Editing a minibinder against a DUF2007 domain-containing protein

The target is a DUF2007 domain-containing protein from a Gammaproteobacteria bacterium.

Target sequence: MKQIYSAANMLDAQLLKDFLLDRGIEVIIKGELLMGAIGEIPADTTPSVWVMDDNDYDTAKSLVSAFENPDKIISPEKTVWKCLDCDELIEPQFSQCWKCGKPRTQ

Starting binder sequence: NLPNLSEEEKELVRIVRKIFKELGFGDIMEQFNKFIKDEKSQKLVIKLFKKIRDYYRELKKGGTISEEARKSMRRSAQRAVNRVILSLNQ

Predicted complex (target, then binder):
């Protein structure tokens, strides 16, 4: 196992874990029990995320970077589009108009 | 109006909206409001809202949420939005 992320809190750790699992990378969070403990815990009590298979390390580190900086993986051809039903300009990450529900068209 | 959500899921959305209002995360909530209307992201938003609610409840057990904890949670909430963006751009 290799550490790939030092989370600021358990919510961050859980968010990253779910993201990596969805992408087929097995990870564990270390320090889950330590988040509820007070006193004699090691100086670094923040949760950490670890890949189970060392061969996933480089892929996992790249996905952590994408998780933190999503703009780098947005396709260049995906641009603002116009909902034909309500004339709303819709950000490229949406597959439907968030105002009326109409699916994206060309 | 969110007709595809169960009553339990609608209640969760209302709870998280109140949490974000209390914490001053209205700008982040507006982004989530747009994503929850999108069928492709709706289920993921609900999953993330469950984690956000549960984490907030743990913080509140310690009493008043410190400014440091609030700032940390704000960053985490923005990362939850980022995860939805990533899921839609694949």
């Amino acid at each position: 196992m290799k550490q790939i992320y030092s989370a600021a809190n358990m919510l961050d750790a859980q968010l990253l874990k779910d993201f990596l699992l969805d992408r087929g990378i097995e990870v564990i969070i270390k320090g889950e029990l330590l988040m509820g403990a007070i006193g004699e815990i090691p100086a670094d009590t923040t949760p950490s995320v670890w890949v189970m298979d060392d061969n996933d390390y480089d892929t996992a580190k790249s996905l952590v970077s994408a998780f933190e900086n999503p703009d780098k993986i947005i396709s260049p051809e995906k641009t603002v589009w116009k909902c034909l039903d309500c004339d709303e300009l819709i950000e490229p990450q949406f597959s439907q108009c968030w105002k009326c529900g109409k699916p994206r068209t060309q | 109006n969110l007709p595809n959500l169960s009553e339990e899921e609608k209640e969760l959305v209302r709870i998280v909206r109140k949490i974000f209002k209390e914490l001053g995360f209205g700008d982040i909530m507006e982004q989530f409001n747009k994503f929850i209307k999108d069928e492709k992201s709706q289920k993921l938003v609900i999953k993330l809202f469950k984690k956000i609610r549960d984490y907030y409840r743990e913080l509140k057990k310690g009493g008043t949420i410190s400014e440091e904890a609030r700032k940390s949670m704000r960053r985490s909430a923005q990362r939850a939005v980022n995860r939805v963006i990533l899921s839609l751009n694949q």

All structures and changes in binding described here come from computation, not from experiment.

1. What happens when the starting binder takes Lys37→Ser in helix 2, together with Lys51→Met and Glu58→Trp in helix 3? Result: Predicted binding is improved, and this candidate becomes the current lead. Ser37 rests against the target's Trp98, as the lysine did. Met51 gives up a salt bridge to target Asp18 and lies along Gln14 and Asp18 instead. Trp58 reaches the target's Leu33 and Ile41, where glutamate had no lasting contact. Added nonpolar contact may help, but no single edit can be credited.

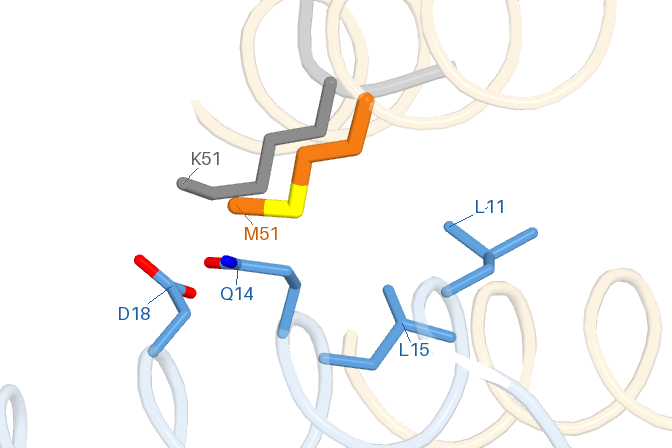
Lys51→Met beside target Leu11, Gln14, Leu15 and Asp18, with the old side chain gray, the new one orange and the target's residues blue. The close-ups each come from a single predicted structure, whose polar contacts are dashed; the text follows the consensus of the predictions, so the two can differ.

2. How does the current lead fare with Phe35→Leu and Ser37→Arg in helix 2, plus Met51→Ala in helix 3? Result: The candidate is inferior by the score. Leu35 keeps the target's Phe94 but loses Gln93, and Arg37 only grazes Trp98. Ala51 gives up Gln14 and Asp18 for faint contact with Leu11 and Leu15. Thinner packing is a plausible cause, though the blame cannot be divided among the edits.

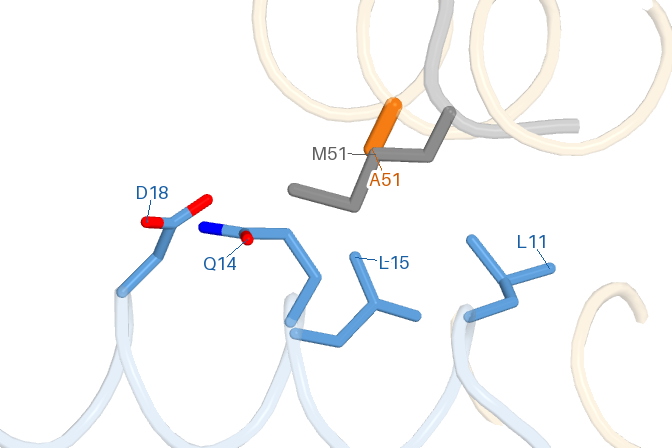
Met51→Ala, shown with target Leu11, Gln14, Leu15 and Asp18.

3. What does Glu39→Leu do in the binder's loop after helix 2? Result: Predicted binding is unchanged, so Glu39 stays. The glutamate only brushes the target's Gln96, and leucine finds no regular partner. A nonpolar side chain presumably has little to offer where it has nothing to bury itself against.

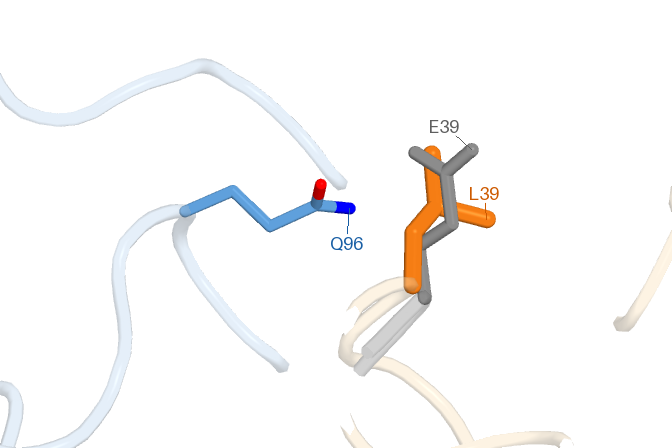
Glu39→Leu, shown with target Gln96.

4. Does Gln90→Ser, at the binder's C-terminus, make a difference? Result: The candidate scores about level with the current lead and is not kept. Serine forms a hydrogen bond with the target's Arg23, which glutamine hardly reached. Such a bond at a chain end may be worth little, since water can probably satisfy both partners as well.

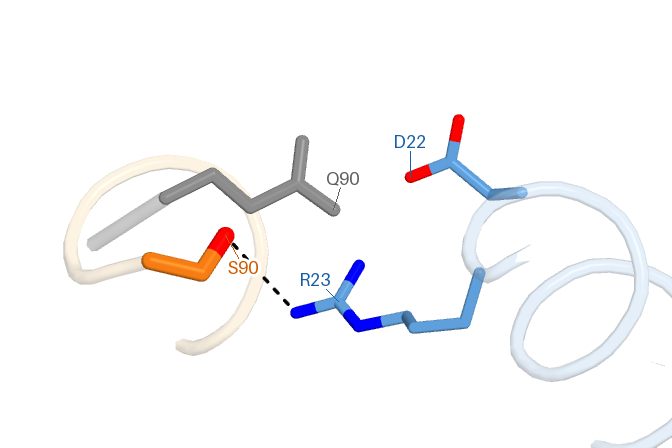
Gln90→Ser near target Asp22 and Arg23.

5. What follows from Leu86→Ile in the binder's helix 4? Result: Predicted binding holds steady, and Leu86 remains. Leucine sits among the target's Phe19, Ala66, Pro70 and Ile73, with its backbone hydrogen-bonded to Arg23. Isoleucine loses Ala66 and that bond but keeps the rest. This hydrophobic patch appears to accept either branching pattern.

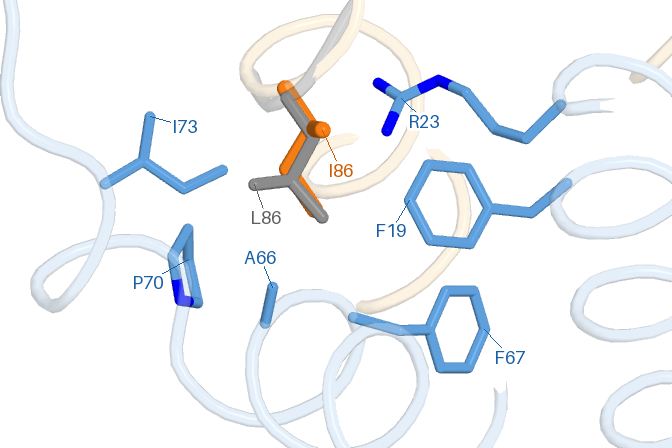
Leu86→Ile among target Phe19, Arg23, Ala66, Phe67, Pro70 and Ile73.

6. How does the binder's loop respond to Glu39→Ser? Result: Predicted binding is unchanged, and the edit is left behind. Serine hydrogen-bonds to the target's Gln96 through both side chain and backbone, while the binder's Trp58 loses touch with target Ile41. With glutamate, leucine and serine all scoring alike, position 39 seems to contribute little.

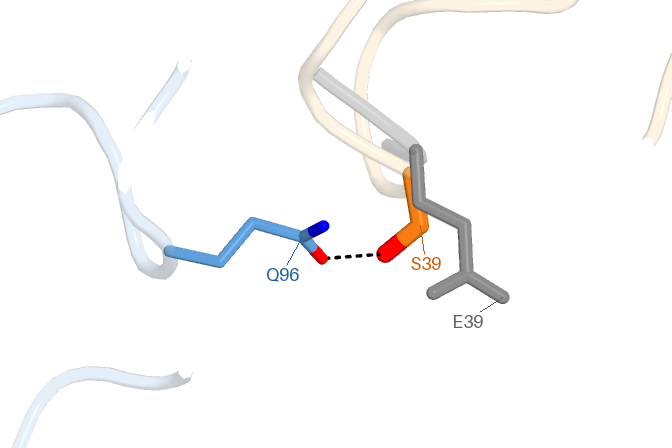
Glu39→Ser beside target Gln96.

7. What is the effect of Leu48→Arg in the binder's helix 3? Result: Predicted binding is reduced, so Leu48 stays. Leucine lies at the edge of the target's Leu15 and Asp18, and arginine forms a salt bridge with Asp18. Elsewhere, however, the binder's Arg79 loses its salt bridge to target Glu68 and its contact with Phe67. The longer side chain may disturb the surrounding fit by more than its new charge pair repays.

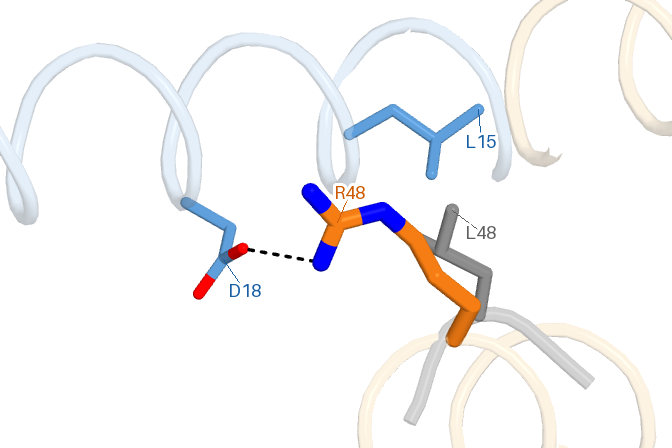
Leu48→Arg next to target Leu15 and Asp18.

8. What if Trp58→Glu restores the starting residue at this spot in the binder's helix 3? Result: The score is about the same, and the current lead keeps Trp58. Contact with the target's Leu33 and Ile41 gives way to a light touch on Met35 and Gly36. The tryptophan therefore seems dispensable, which suggests that the first candidate's gain owes more to Met51, Ser37 or both.

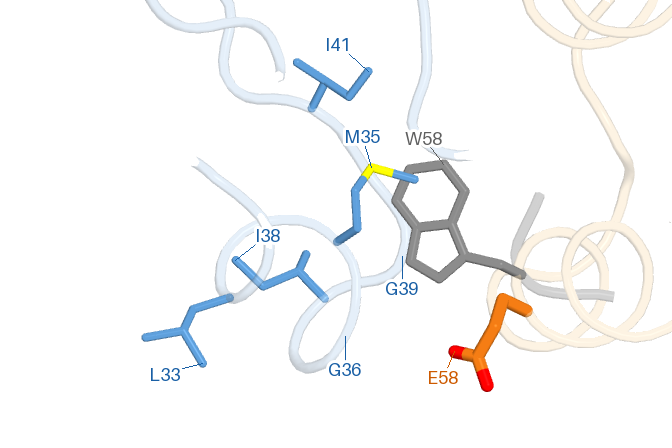
Trp58→Glu, shown with target Leu33, Met35, Gly36, Ile38, Gly39 and Ile41.

9. Where does Tyr55→Leu, in the binder's helix 3, leave the design? Result: It is inferior by the score, and Tyr55 is retained. Both side chains lie against the target's Asn9 and Leu11, but with leucine the binder's Ile52 loses Leu11 and its Met51 shifts from Asp18 toward Leu11. The broad aromatic ring may cover this surface better and help hold its neighbors in place.

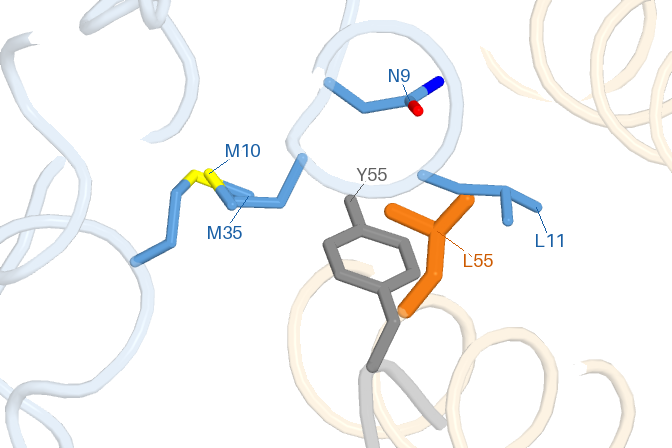
Tyr55→Leu, shown with target Asn9, Met10, Leu11 and Met35.

10. What comes of combining Ser72→Tyr, Ala80→Leu and Asn89→Leu along the binder's helix 4? Result: Predicted binding is reduced, and none of these edits is carried forward. Tyr72 trades serine's hydrogen bond to the target's Asn9 for contact with Ala8. Leu80 meets Leu15, as alanine already did, and Leu89 meets Gln93 where asparagine skimmed Ile74. The lost hydrogen bond or extra bulk on a close-fitting helix could be responsible, but the effects cannot be separated.

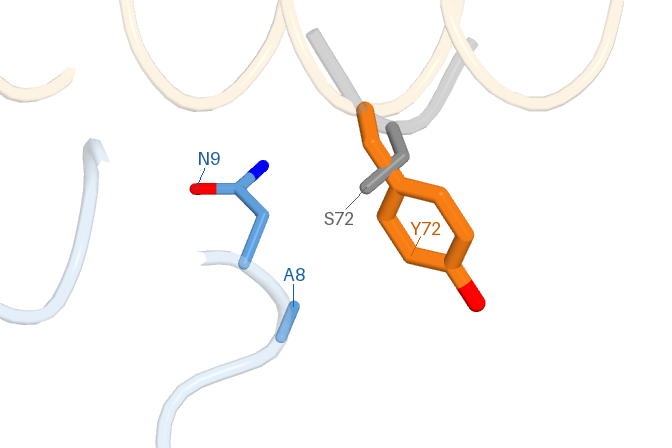
Ser72→Tyr beside target Ala8 and Asn9.

11. Does Asp54→Asn in the binder's helix 3 matter? Result: No real change in binding is predicted, and Asp54 stays. Aspartate has no persistent partner on the target, and asparagine only just reaches Met35. The charge here is probably too peripheral to count.

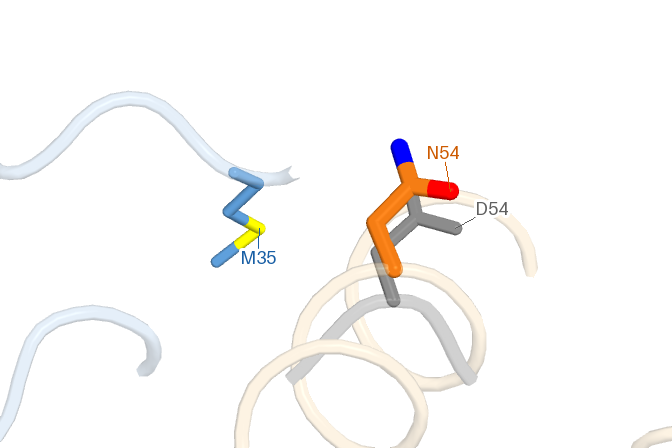
Asp54→Asn near target Met35.

12. How does Met51→His in the binder's helix 3 compare? Result: The candidate is inferior to the current lead by the score, so Met51 remains. Histidine keeps the target's Gln14 and Asp18, adds Leu15 and hydrogen-bonds to Asp18. Meanwhile the binder's Lys47 loses its salt bridge to Asp18, and its Trp58 leaves Leu33 and Ile41. Flexible, nonpolar methionine may fit here with less disruption than a rigid polar ring.

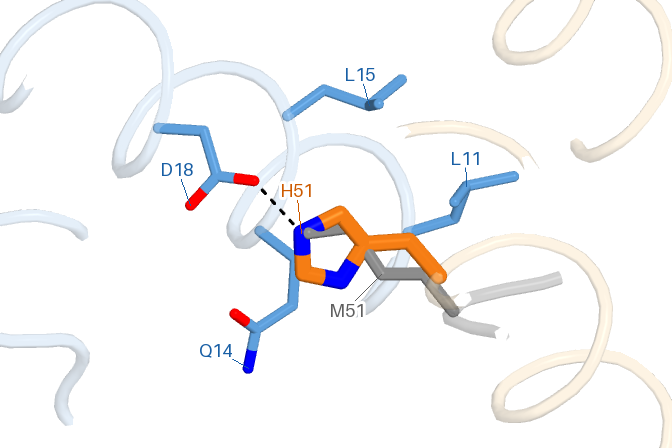
Met51→His beside target Leu11, Gln14, Leu15 and Asp18.

13. What does Arg83→Tyr do in the binder's helix 4? Result: Predicted binding is improved, and this candidate becomes the current lead. Arginine forms salt bridges with the target's Asp18 and Asp22 and touches Phe19, but it also sits close to the positive Arg23. Tyrosine lies against Asp18 and Phe19 and hydrogen-bonds to the side chain and backbone of Asp18. The binder's Met51 also gains contact with target Leu15. A neutral ring likely suits this mixed surface because it offers packing and hydrogen bonding without repelling Arg23.

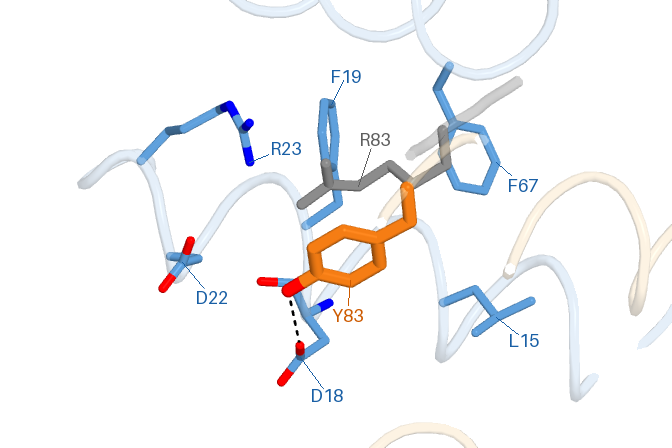
Arg83→Tyr among target Leu15, Asp18, Phe19, Asp22, Arg23 and Phe67.

14. How does the current lead take Leu48→Phe in helix 3? Result: Predicted binding is reduced, and Leu48 is kept. Phenylalanine makes fuller contact with the target's Leu15, but the binder's Met51 loses that same residue and its Leu86 loses target Ala66. As with arginine, a larger side chain at 48 seems to gain its contact at the expense of others.

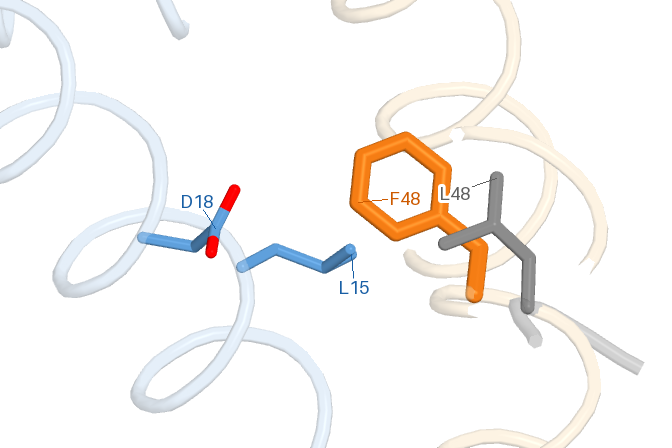
Leu48→Phe next to target Leu15 and Asp18.

15. What happens with Tyr55→Met in the binder's helix 3? Result: By the score it is inferior, so Tyr55 stays. In the current lead, tyrosine spans the target's Asn9, Met10 and Leu11, whereas methionine reaches only Asn9 and Leu11. Taken with the leucine result, this suggests that hydrophobicity alone cannot replace the tyrosine's broad, flat side chain.

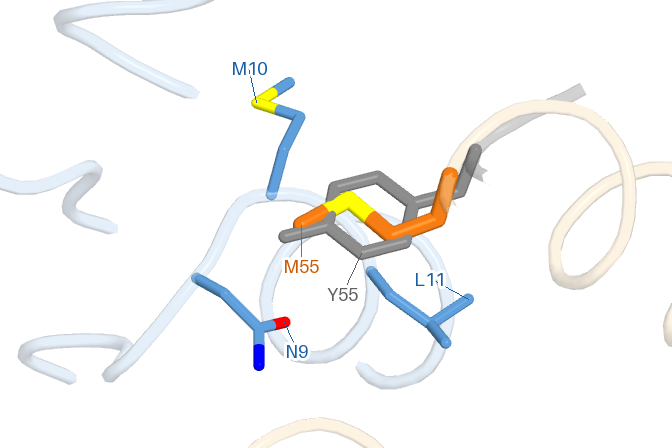
Tyr55→Met, shown with target Asn9, Met10 and Leu11.

16. What is the effect of Ile85→Tyr in the binder's helix 4? Result: Predicted binding is essentially unchanged, and Ile85 remains. Isoleucine leans on the target's Gln93 and Phe94, while tyrosine meets Ile74 instead. The binder's Ser37, Asp38 and Lys40 pick up contacts with target Trp98, Phe94 and Ser95, respectively, and its Met51 loses Leu15. These exchanges may roughly cancel.

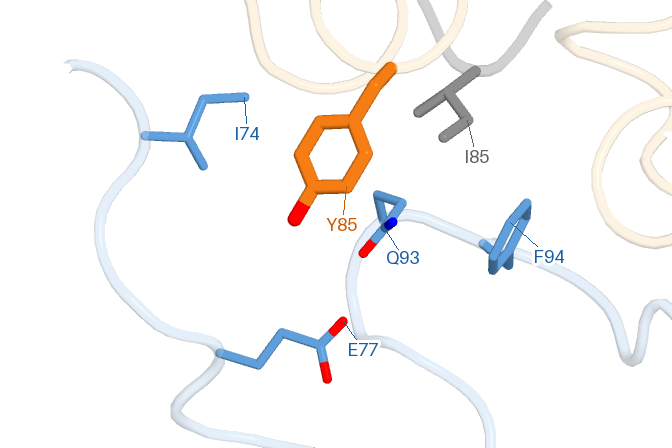
Ile85→Tyr, shown with target Ile74, Glu77, Gln93 and Phe94.

17. How does the binder respond to Lys34→Arg in helix 2, Tyr55→Ser in helix 3 and Asn82→Trp in helix 4? Result: Predicted binding is greatly reduced, and all three edits are dropped. Arg34 loses lysine's salt bridge to the target's Glu91 and its contact with Trp98. Ser55 touches Leu11 and hydrogen-bonds to its backbone, but gives up Asn9 and Met10. Trp82 replaces a hydrogen bond to the backbone of Phe67 with packing against Pro70 and Ile74. The binder also shifts on the target, and its Leu86 leaves Phe19 and Ala66. Removing Tyr55 probably contributes, given the earlier results there, but its share is unknown.

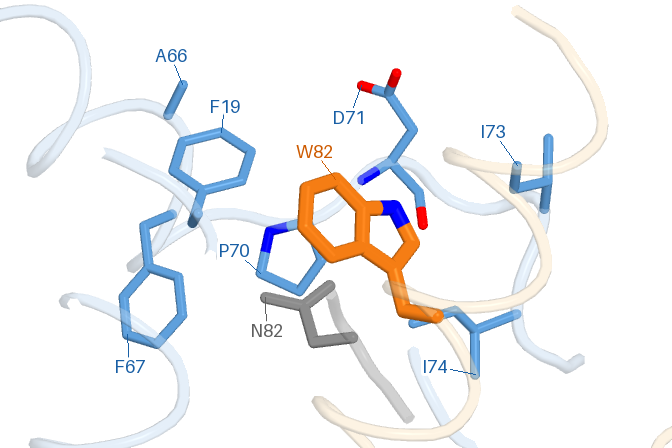
Asn82→Trp, shown with target Phe19, Ala66, Phe67, Pro70, Asp71, Ile73 and Ile74.

18. What does Asp38→Asn do in the binder's loop after helix 2? Result: The candidate is superior by the score and becomes the current lead. Aspartate rests against the target's Trp98, whereas asparagine hydrogen-bonds to that residue's backbone. The backbone of the binder's Leu88 also gains a hydrogen bond to target Gln96. An amide can donate hydrogen bonds, as a carboxylate cannot, and is less costly to shield from water, either of which may explain the gain.

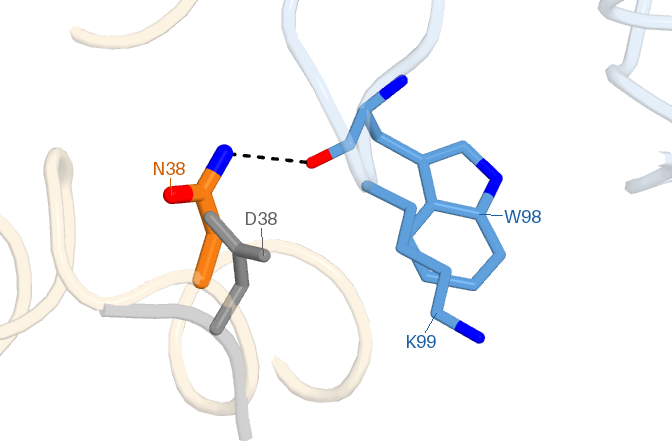
Asp38→Asn beside target Trp98 and Lys99.

This last candidate is the best overall, carrying Lys37→Ser, Asp38→Asn, Lys51→Met, Glu58→Trp and Arg83→Tyr. Its predicted binding is greatly improved over the start, and its interface is modelled with confidence.

Final binder sequence: NLPNLSEEEKELVRIVRKIFKELGFGDIMEQFNKFISNEKSQKLVIKLFKMIRDYYRWLKKGGTISEEARKSMRRSAQRAVNYVILSLNQ

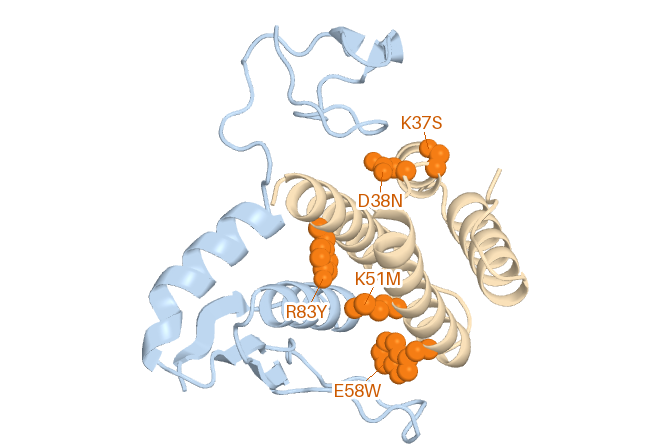
The whole final complex, with the target pale blue, the binder pale orange and the side chains that differ from the start as orange spheres.

For this target, the predictions favor nonpolar and aromatic cover along the stretch from Asn9 to Phe19. On the binder, that means tyrosine at 55 over target Asn9 and Leu11, methionine at 51 along Gln14 and Asp18, and tyrosine at 83 against Asp18 and Phe19. Leucine or isoleucine at 86 serves the patch around target Phe19 and Pro70, and a neutral amide at 38 suits the backbone of target Trp98.

The final model also keeps a set of polar contacts that were never tested singly. The binder's Ser72 and Ser76 hydrogen-bond to target Asn9, and its Asn82 to the backbone of Phe67 and Glu68. Its Lys34, Lys47 and Arg79 pair with target Glu91, Asp18 and Asp12, respectively. Binder positions 39, 54, 58, 85 and 90 tolerate the replacements tried.

The predictions weigh against enlarging Leu48, replacing Tyr55 with a nonaromatic residue, putting histidine at 51 and placing positive charge at 83, near the target's Arg23. They also show that a new salt bridge or hydrogen bond is no guarantee of a gain, particularly when neighboring contacts are lost along the way.